# Fitting an antibody to a charged strand on a Streptomyces protein

A strand of alternating charges poses a chemical problem: a binder must accommodate arginine and glutamate side by side, and replace the water it strips from the exposed backbone. Here that strand belongs to a Streptomyces nucleotide-binding protein (truncated by insertion of ISSav4C), and the binder is an antibody Fv.

Target: MLKEIATRFRTREVRSGQVLFEAGQPVTEAYVIAHGRFTRYTAGKYGEEETIGVVTDGDQMGDEAIGQSDPLWLSSVRAETAGVVLVLPWDVVTEFTERVPSLAAHLVGLR

Starting design: VH: DVKLVESGGGLVKPGGSLKLSCAASGFTFSDYYMSWVRQTPEKRLEWVAIIGFNGITIYYSDSVKGRFTISRDNAKNTLYLQMSSLKSEDTAMYYCTRELNDKIPTYAFDYWGQGTSVTVSS VL: DIQMTQSPASLSASVGETVTITCRASGNVYNYLAWYQQKQGKSPQLLVYNAKNLADGVPSRFSGSGSGTQYSLKINSLQPEDFGSYYCQHGYYYPFTFGGGTKLEIK

In silico complex, binder last:
Amino acid sequence: MLKEIATRFRTREVRSGQVLFEAGQPVTEAYVIAHGRFTRYTAGKYGEEETIGVVTDGDQMGDEAIGQSDPLWLSSVRAETAGVVLVLPWDVVTEFTERVPSLAAHLVGLR
Amino acid sequence: DVKLVESGGGLVKPGGSLKLSCAASGFTFSDYYMSWVRQTPEKRLEWVAIIGFNGITIYYSDSVKGRFTISRDNAKNTLYLQMSSLKSEDTAMYYCTRELNDKIPTYAFDYWGQGTSVTVSS
Amino acid sequence: DIQMTQSPASLSASVGETVTITCRASGNVYNYLAWYQQKQGKSPQLLVYNAKNLADGVPSRFSGSGSGTQYSLKINSLQPEDFGSYYCQHGYYYPFTFGGGTKLEIK
């Protein structure tokens, strides 16, 4: 089962400065970082960028939205270096979590 | 001005091969995902293949997978499509296309060349 | 694979009329939806991306709308240069697919 999910990932090349997603946008896919350094950030009190953290090789994003109806990103992520991410379309995430509830529990547990 | 100029089309027999080229100018070629899209004689549009900035990301439609190879040479600002084992169903106008480069990916194609015609007929 | 069903296949209208072309996806495309115009003998040209964003240089009489699986292109006050073929295309994930097209002809 986990092997089947892994074969559904697609690669996406990113450039330095490219935004993967912004806070408030719909969650349309999940990510695993294959290579690169990314900043997770949000808007501060006066609209300035406020860094929440750095994500890098092997980190996952979007898995926190599993089980939510029409989830939205709670923060933004920008590439600080060129890199490659692995992308799983949300339709695929939804398909597997609805078809195999024990798989959904495993994915949530990987957080 | 952004320009995409395709070449290399022609008449070929089934089972034959052709290599299409697309010369790009007026933009930084290496900053863009590029695709091939074809238009059949019935005027249907079919996405063929896409290639990322450095050729790490490459995907094909099922109809051409295993027969066509997309590639790029960023030093020459050129996109390629090597076509092999051609079938009559591959008869189409082949367009070189550029993905609209926005803050996040769009996978919409903002510039198209004039196309190069491929006819596969016995 | 997501298939795009476009309607109508052909449409006749007069200059000055407002028309709407629709596109239905077989699955959610999350607003990764583009519209193209192709005039006779020319390459397609991008009109709308991300469902409702006009591409550069596109007149404001064009507008895109919709979400999920249902999308529309509206052309207000048709001009003579608007006649031609229109295609929708999803860009959510591979393979990308196009609608079958709508031929817009002058009445």

Every structure and every effect on binding described here comes from computation, with nothing measured. Antibody residues are marked heavy or light and numbered sequentially along each chain; all others belong to the target.

## The charged strand and its flanks

What happens with heavy N54->E and light Y32->R? The asparagine in CDR-H2 hydrogen-bonds to E13 through its backbone, and the tyrosine in CDR-L1 grazes T28.

Result: The pair is predicted to stabilize the complex, and both changes are kept. Heavy E54 retains the backbone bond and adds a salt bridge to R15, while light R32 sits loosely by T28 and E29. Matching charges may explain the gain.

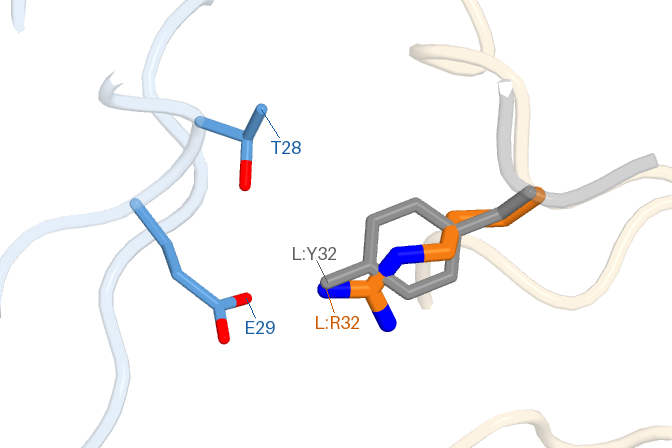
Light Y32->R beside T28 and E29, with the old side chain gray, the new one orange and the target's residues blue. Throughout, dashed lines are the polar contacts of just the one model drawn; only those that persist from model to model count as bonds in the text.

How do heavy T57->D and Y107->F fare? The threonine hydrogen-bonds to T11 and E13, and the CDR-H3 tyrosine to R12.

Result: This variant is predicted to destabilize the complex and is dropped. Heavy D57 loses the bond to the E13 backbone, and heavy F107, lacking a hydroxyl, hardly reaches R12. Either loss could matter.

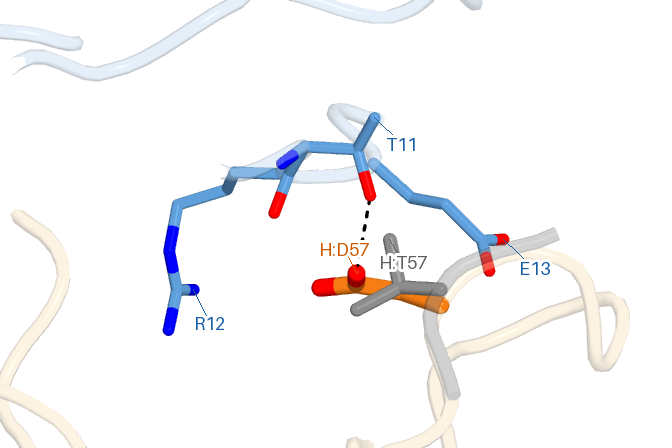
Heavy T57->D with T11, R12 and E13.

What about heavy Y107->W with light Y93->I? The first tyrosine bonds to R12, and the second, in CDR-L3, rests on R10 and P89.

Result: A more stable complex is predicted, making this the best design so far. Heavy W107 lies against R12, light I93 keeps P89, and heavy I104 now meets V19 and F21. A broad ring against arginine may more than repay the lost hydrogen bond, though neither change is tested alone.

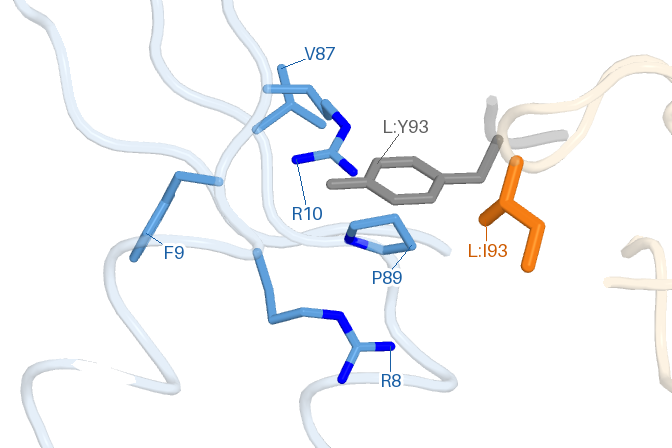
Light Y93->I among R8, F9, R10, V87 and P89.

What follows from heavy T57->D and I104->R? The threonine bonds to T11 and E13, while the isoleucine leans on V19 and F21.

Result: Predicted stability is about the same, and neither change is adopted. Heavy D57 loses its bonds to T11 and the E13 backbone, while heavy R104 keeps V19 and bonds to Q25. Losses and gains may cancel.

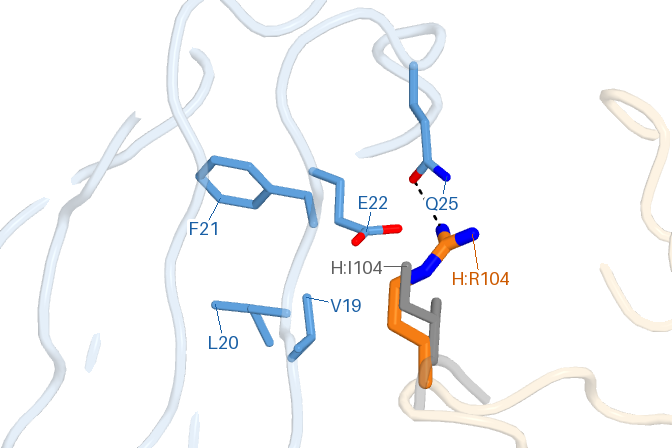
Heavy I104->R near V19, L20, F21, E22 and Q25.

## The light chain loops and their heavy chain neighbors

What do light Y92->F and P95->S do? The tyrosine bonds to the backbone of T28, W90 and D91 and touches P89 and D91; the proline has no lasting target contact.

Result: Together they are predicted to stabilize the complex greatly, and both carry forward. Light F92 settles on T28 and E29, light S95 stays off the target, and heavy Y33 gains packing on R12 and E13. Since hydrogen bonds are lost, the contacts offer no simple explanation; the loop may sit better without its proline.

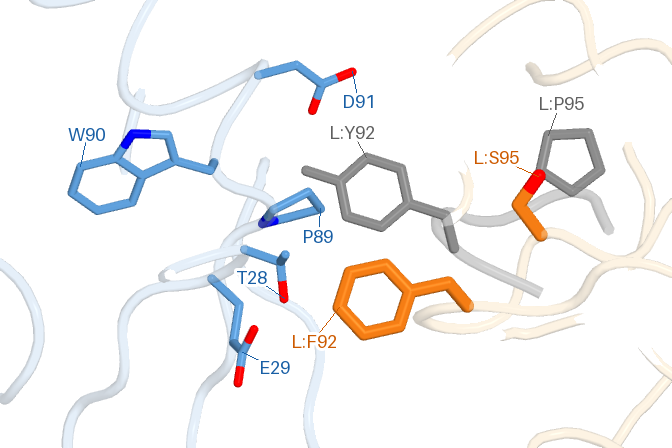
Light Y92->F and P95->S with T28, E29, P89, W90 and D91.

Suppose heavy Y33->F joins light F92->Y? The CDR-H1 tyrosine covers R12 and E13 and bonds to the E13 backbone, while the phenylalanine lies on T28 and E29.

Result: The prediction is strong destabilization, so both are discarded. The antibody adopts another pose, with heavy F33 on target I52 and light Y92 bonded to T42. Earlier designs hold the original site with light Y92, which casts suspicion on the missing heavy Y33 hydroxyl.

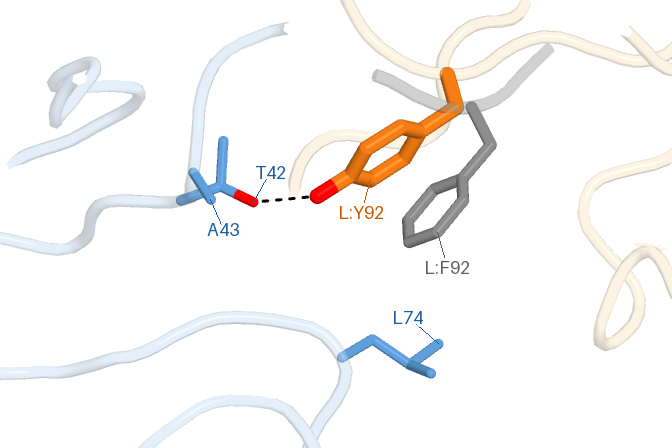
Light F92->Y near T42, A43 and L74, with the old binder laid onto the new pose.

How does the complex respond to heavy E99->G and light Y30->R? The CDR-H3 glutamate forms a salt bridge with R12, and the CDR-L1 tyrosine rests on P26 and T28.

Result: It is predicted to be less stable, and the variant is set aside. Heavy G99 makes no steady contact, light R30 touches only T28, and heavy K103 loses its bridge to E22. Losing two charge pairs is a plausible cause.

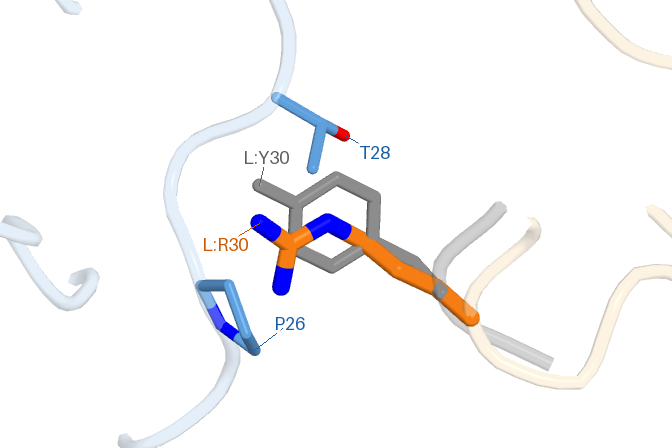
Light Y30->R beside P26 and T28.

What comes of heavy T57->D with light R32->Q? The threonine bonds to T11 and E13; the arginine by now bonds to T28 and pairs with E29.

Result: These changes are predicted to destabilize the complex severely and are not kept. No reliable pose emerges. Glutamine cannot form the salt bridge, which may compound the cost of an acid near E13.

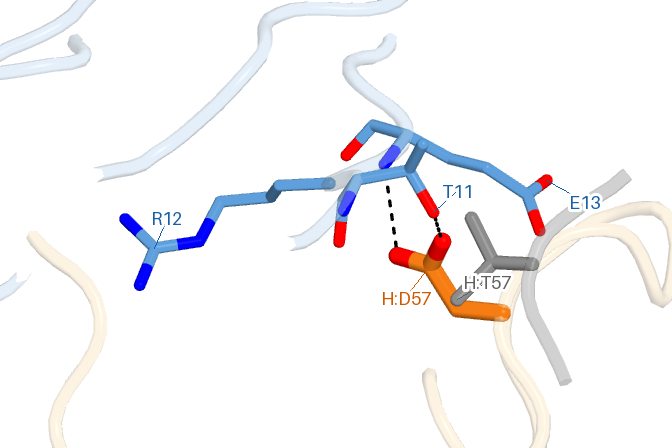
Heavy T57->D shown against T11, R12 and E13.

## CDR-H2 along the target strand

What if heavy F53->L accompanies I56->F? Both residues bond to E13 through their backbones and pack against it, the phenylalanine also covering V14 and R15, the isoleucine V84.

Result: Predicted stability falls sharply, and the pair is dropped. The antibody has no dependable placement. Both sites stay hydrophobic, so shape probably matters here.

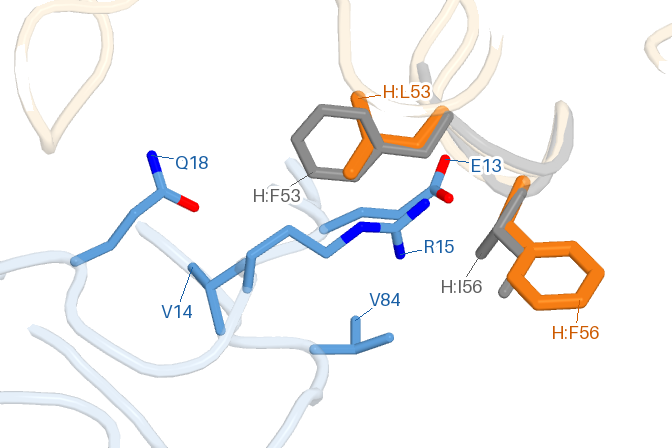
Heavy F53->L and I56->F laid onto the earlier pose, with E13, V14, R15, Q18 and V84.

How about heavy D31->V and T57->G? The CDR-H1 aspartate pairs with R15, and the threonine bonds to T11 and E13.

Result: A much less stable complex is predicted, with no convincing pose, so neither stays. Valine cannot pair with arginine, and glycine removes a hydroxyl while likely loosening the loop.

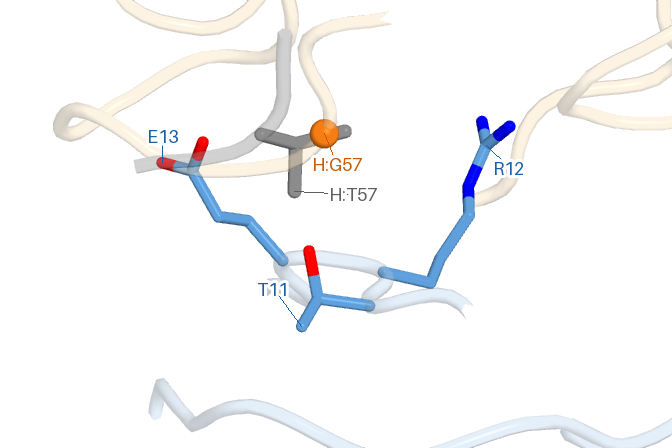
Heavy T57->G laid onto the earlier pose, beside T11, R12 and E13.

Where do heavy T57->D and W107->Y lead? The threonine holds T11 and E13, and the tryptophan lies against R12.

Result: The variant is predicted to destabilize the complex markedly and is left behind. Heavy D57 makes hydrogen bonds but brings its negative charge close to E13, while heavy Y107 only brushes R12. Repulsion and reduced packing may both contribute.

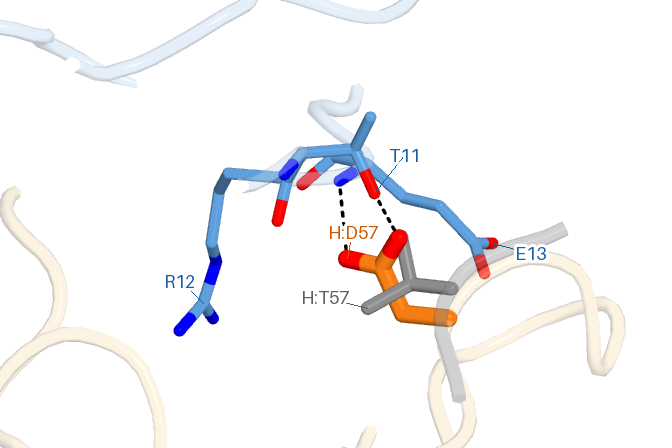
Heavy T57->D alongside T11, R12 and E13.

## Around the backbone of T11 and E13

What is the effect of heavy Y33->F with light Y94->H? The heavy tyrosine covers R12 and E13 and bonds to the E13 backbone; the light one covers R10 and T11 and bonds to the T11 backbone.

Result: Heavy destabilization is predicted, and the best design so far stands. The pose becomes uncertain, perhaps because two hydroxyls that anchor the strand vanish together.

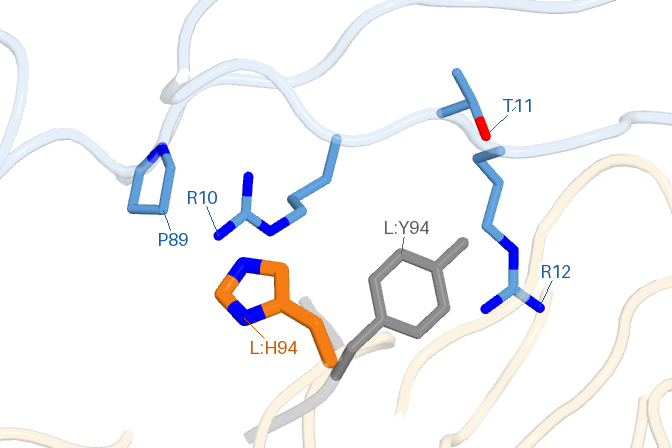
Light Y94->H laid onto the earlier pose, with R10, T11, R12 and P89.

And heavy G55->S with D102->N? The CDR-H2 glycine skims E13, and the CDR-H3 aspartate skims Q18.

Result: The pair is predicted to leave stability essentially unchanged and is not adopted. Both new residues remain just as peripheral, which probably explains the tolerance.

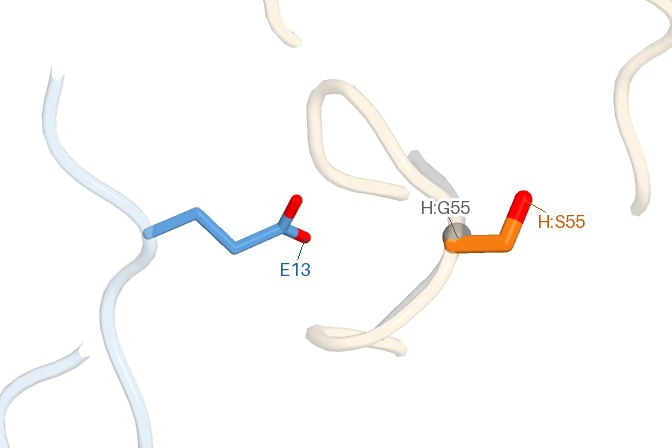
Heavy G55->S next to E13.

What do heavy Y33->D and Y59->F bring? The first tyrosine covers R12 and E13 and bonds to the E13 backbone; the second touches R10 and bonds to the T11 backbone.

Result: They are predicted to destabilize the complex greatly and are discarded. Heavy D33 pairs with R15 but sits near the like charge of E13, and heavy D31 and E54 lose their own bridges to R15. Heavy F59 keeps only its packing. One new salt bridge apparently cannot cover these losses.

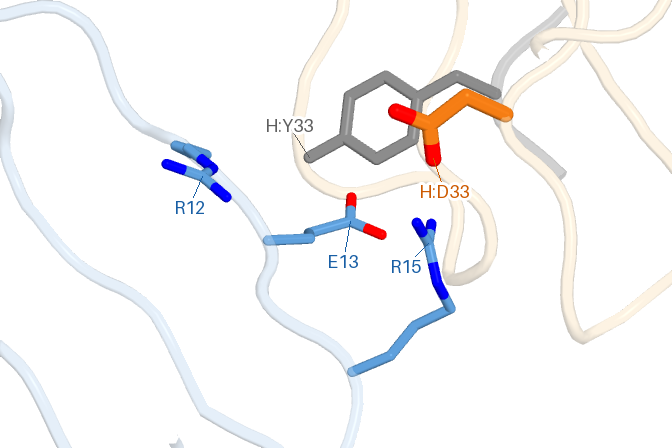
Heavy Y33->D among R12, E13 and R15.

How do heavy G52->L and light Y94->F compare? The CDR-H2 glycine just reaches E13, while the tyrosine rests on R10 and T11 and bonds to the T11 backbone.

Result: Stability is predicted to drop steeply, with no trustworthy pose, and neither change is kept. Leucine may crowd the loop, and phenylalanine cannot make the tyrosine's side-chain bond.

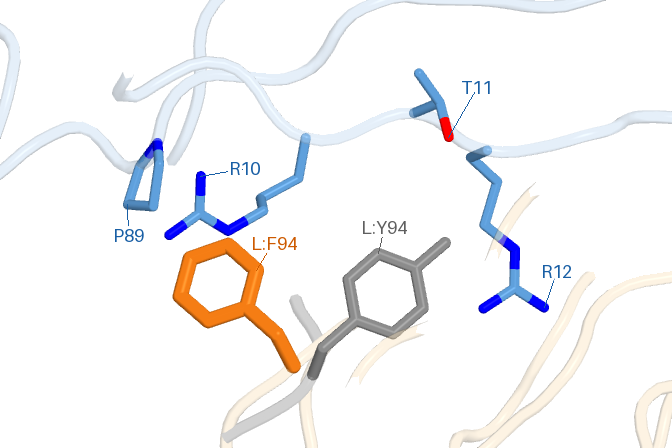
Light Y94->F laid onto the earlier pose, near R10, T11, R12 and P89.

What happens with heavy T57->Y and light Y94->E? Both original residues bond to the T11 backbone, the threonine also contacting E13 and the tyrosine R10.

Result: This pair is predicted to destabilize the complex strongly and is dropped. No clear pose is found. Tyrosine may be too bulky in place of threonine, and glutamate gives up both the ring and the hydrogen-bond donor.

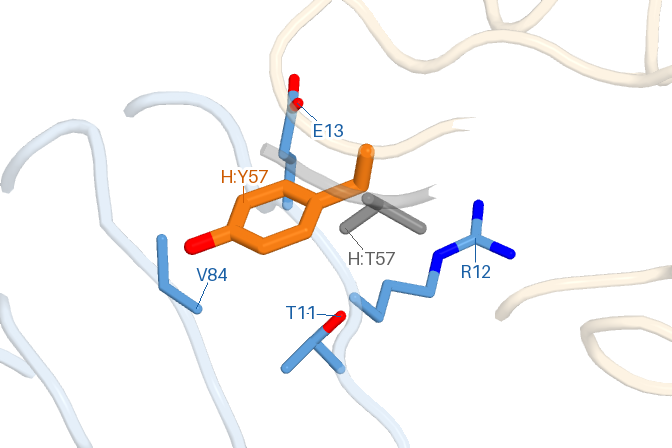
Heavy T57->Y with T11, R12, E13 and V84.

## What the target asks of a binder

The best design overall carries heavy N54->E and Y107->W with light Y32->R, Y92->F, Y93->I and P95->S. It is predicted to form a far more stable complex than the start, with a confidently modelled interface.

Final design: VH: DVKLVESGGGLVKPGGSLKLSCAASGFTFSDYYMSWVRQTPEKRLEWVAIIGFEGITIYYSDSVKGRFTISRDNAKNTLYLQMSSLKSEDTAMYYCTRELNDKIPTWAFDYWGQGTSVTVSS VL: DIQMTQSPASLSASVGETVTITCRASGNVYNRLAWYQQKQGKSPQLLVYNAKNLADGVPSRFSGSGSGTQYSLKINSLQPEDFGSYYCQHGFIYSFTFGGGTKLEIK

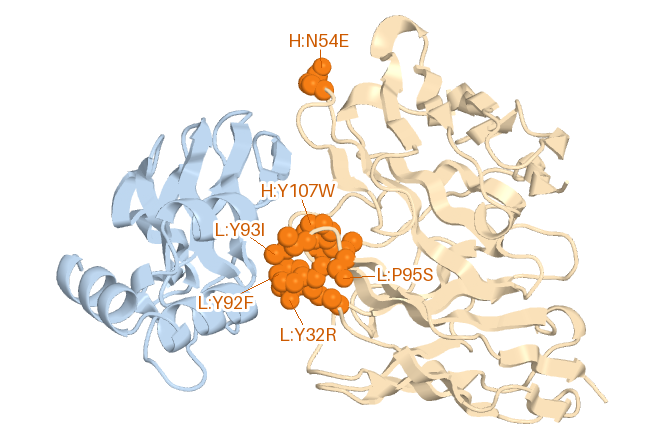
The whole final complex, with the target pale blue, the binder pale orange and side chains that differ from the start as orange spheres.

Because the changes come in pairs, individual roles are inferences. The predictions favor hydroxyl-bearing side chains along the backbone of T11 and E13: heavy Y33, T57 and Y59, and light Y94. They also favor opposite charges around that core, with heavy D31 and E54 facing R15, heavy E99 facing R12, heavy K103 facing E22, and light R32 facing E29.

For packing, the preferred set is heavy W107 on R12, heavy F53 and I56 around E13, light Y30 and F92 by T28, and light I93 on P89, with serine at light 95. Heavy 55 and 102 appear to tolerate modest substitutions.

The predictions argue against removing the strand's hydroxyl partners, breaking salt bridges, or adding bulk at heavy 52, 56 or 57. They also discourage aspartate near E13 at heavy 33 or 57, which is neutral at best in the pairs tried.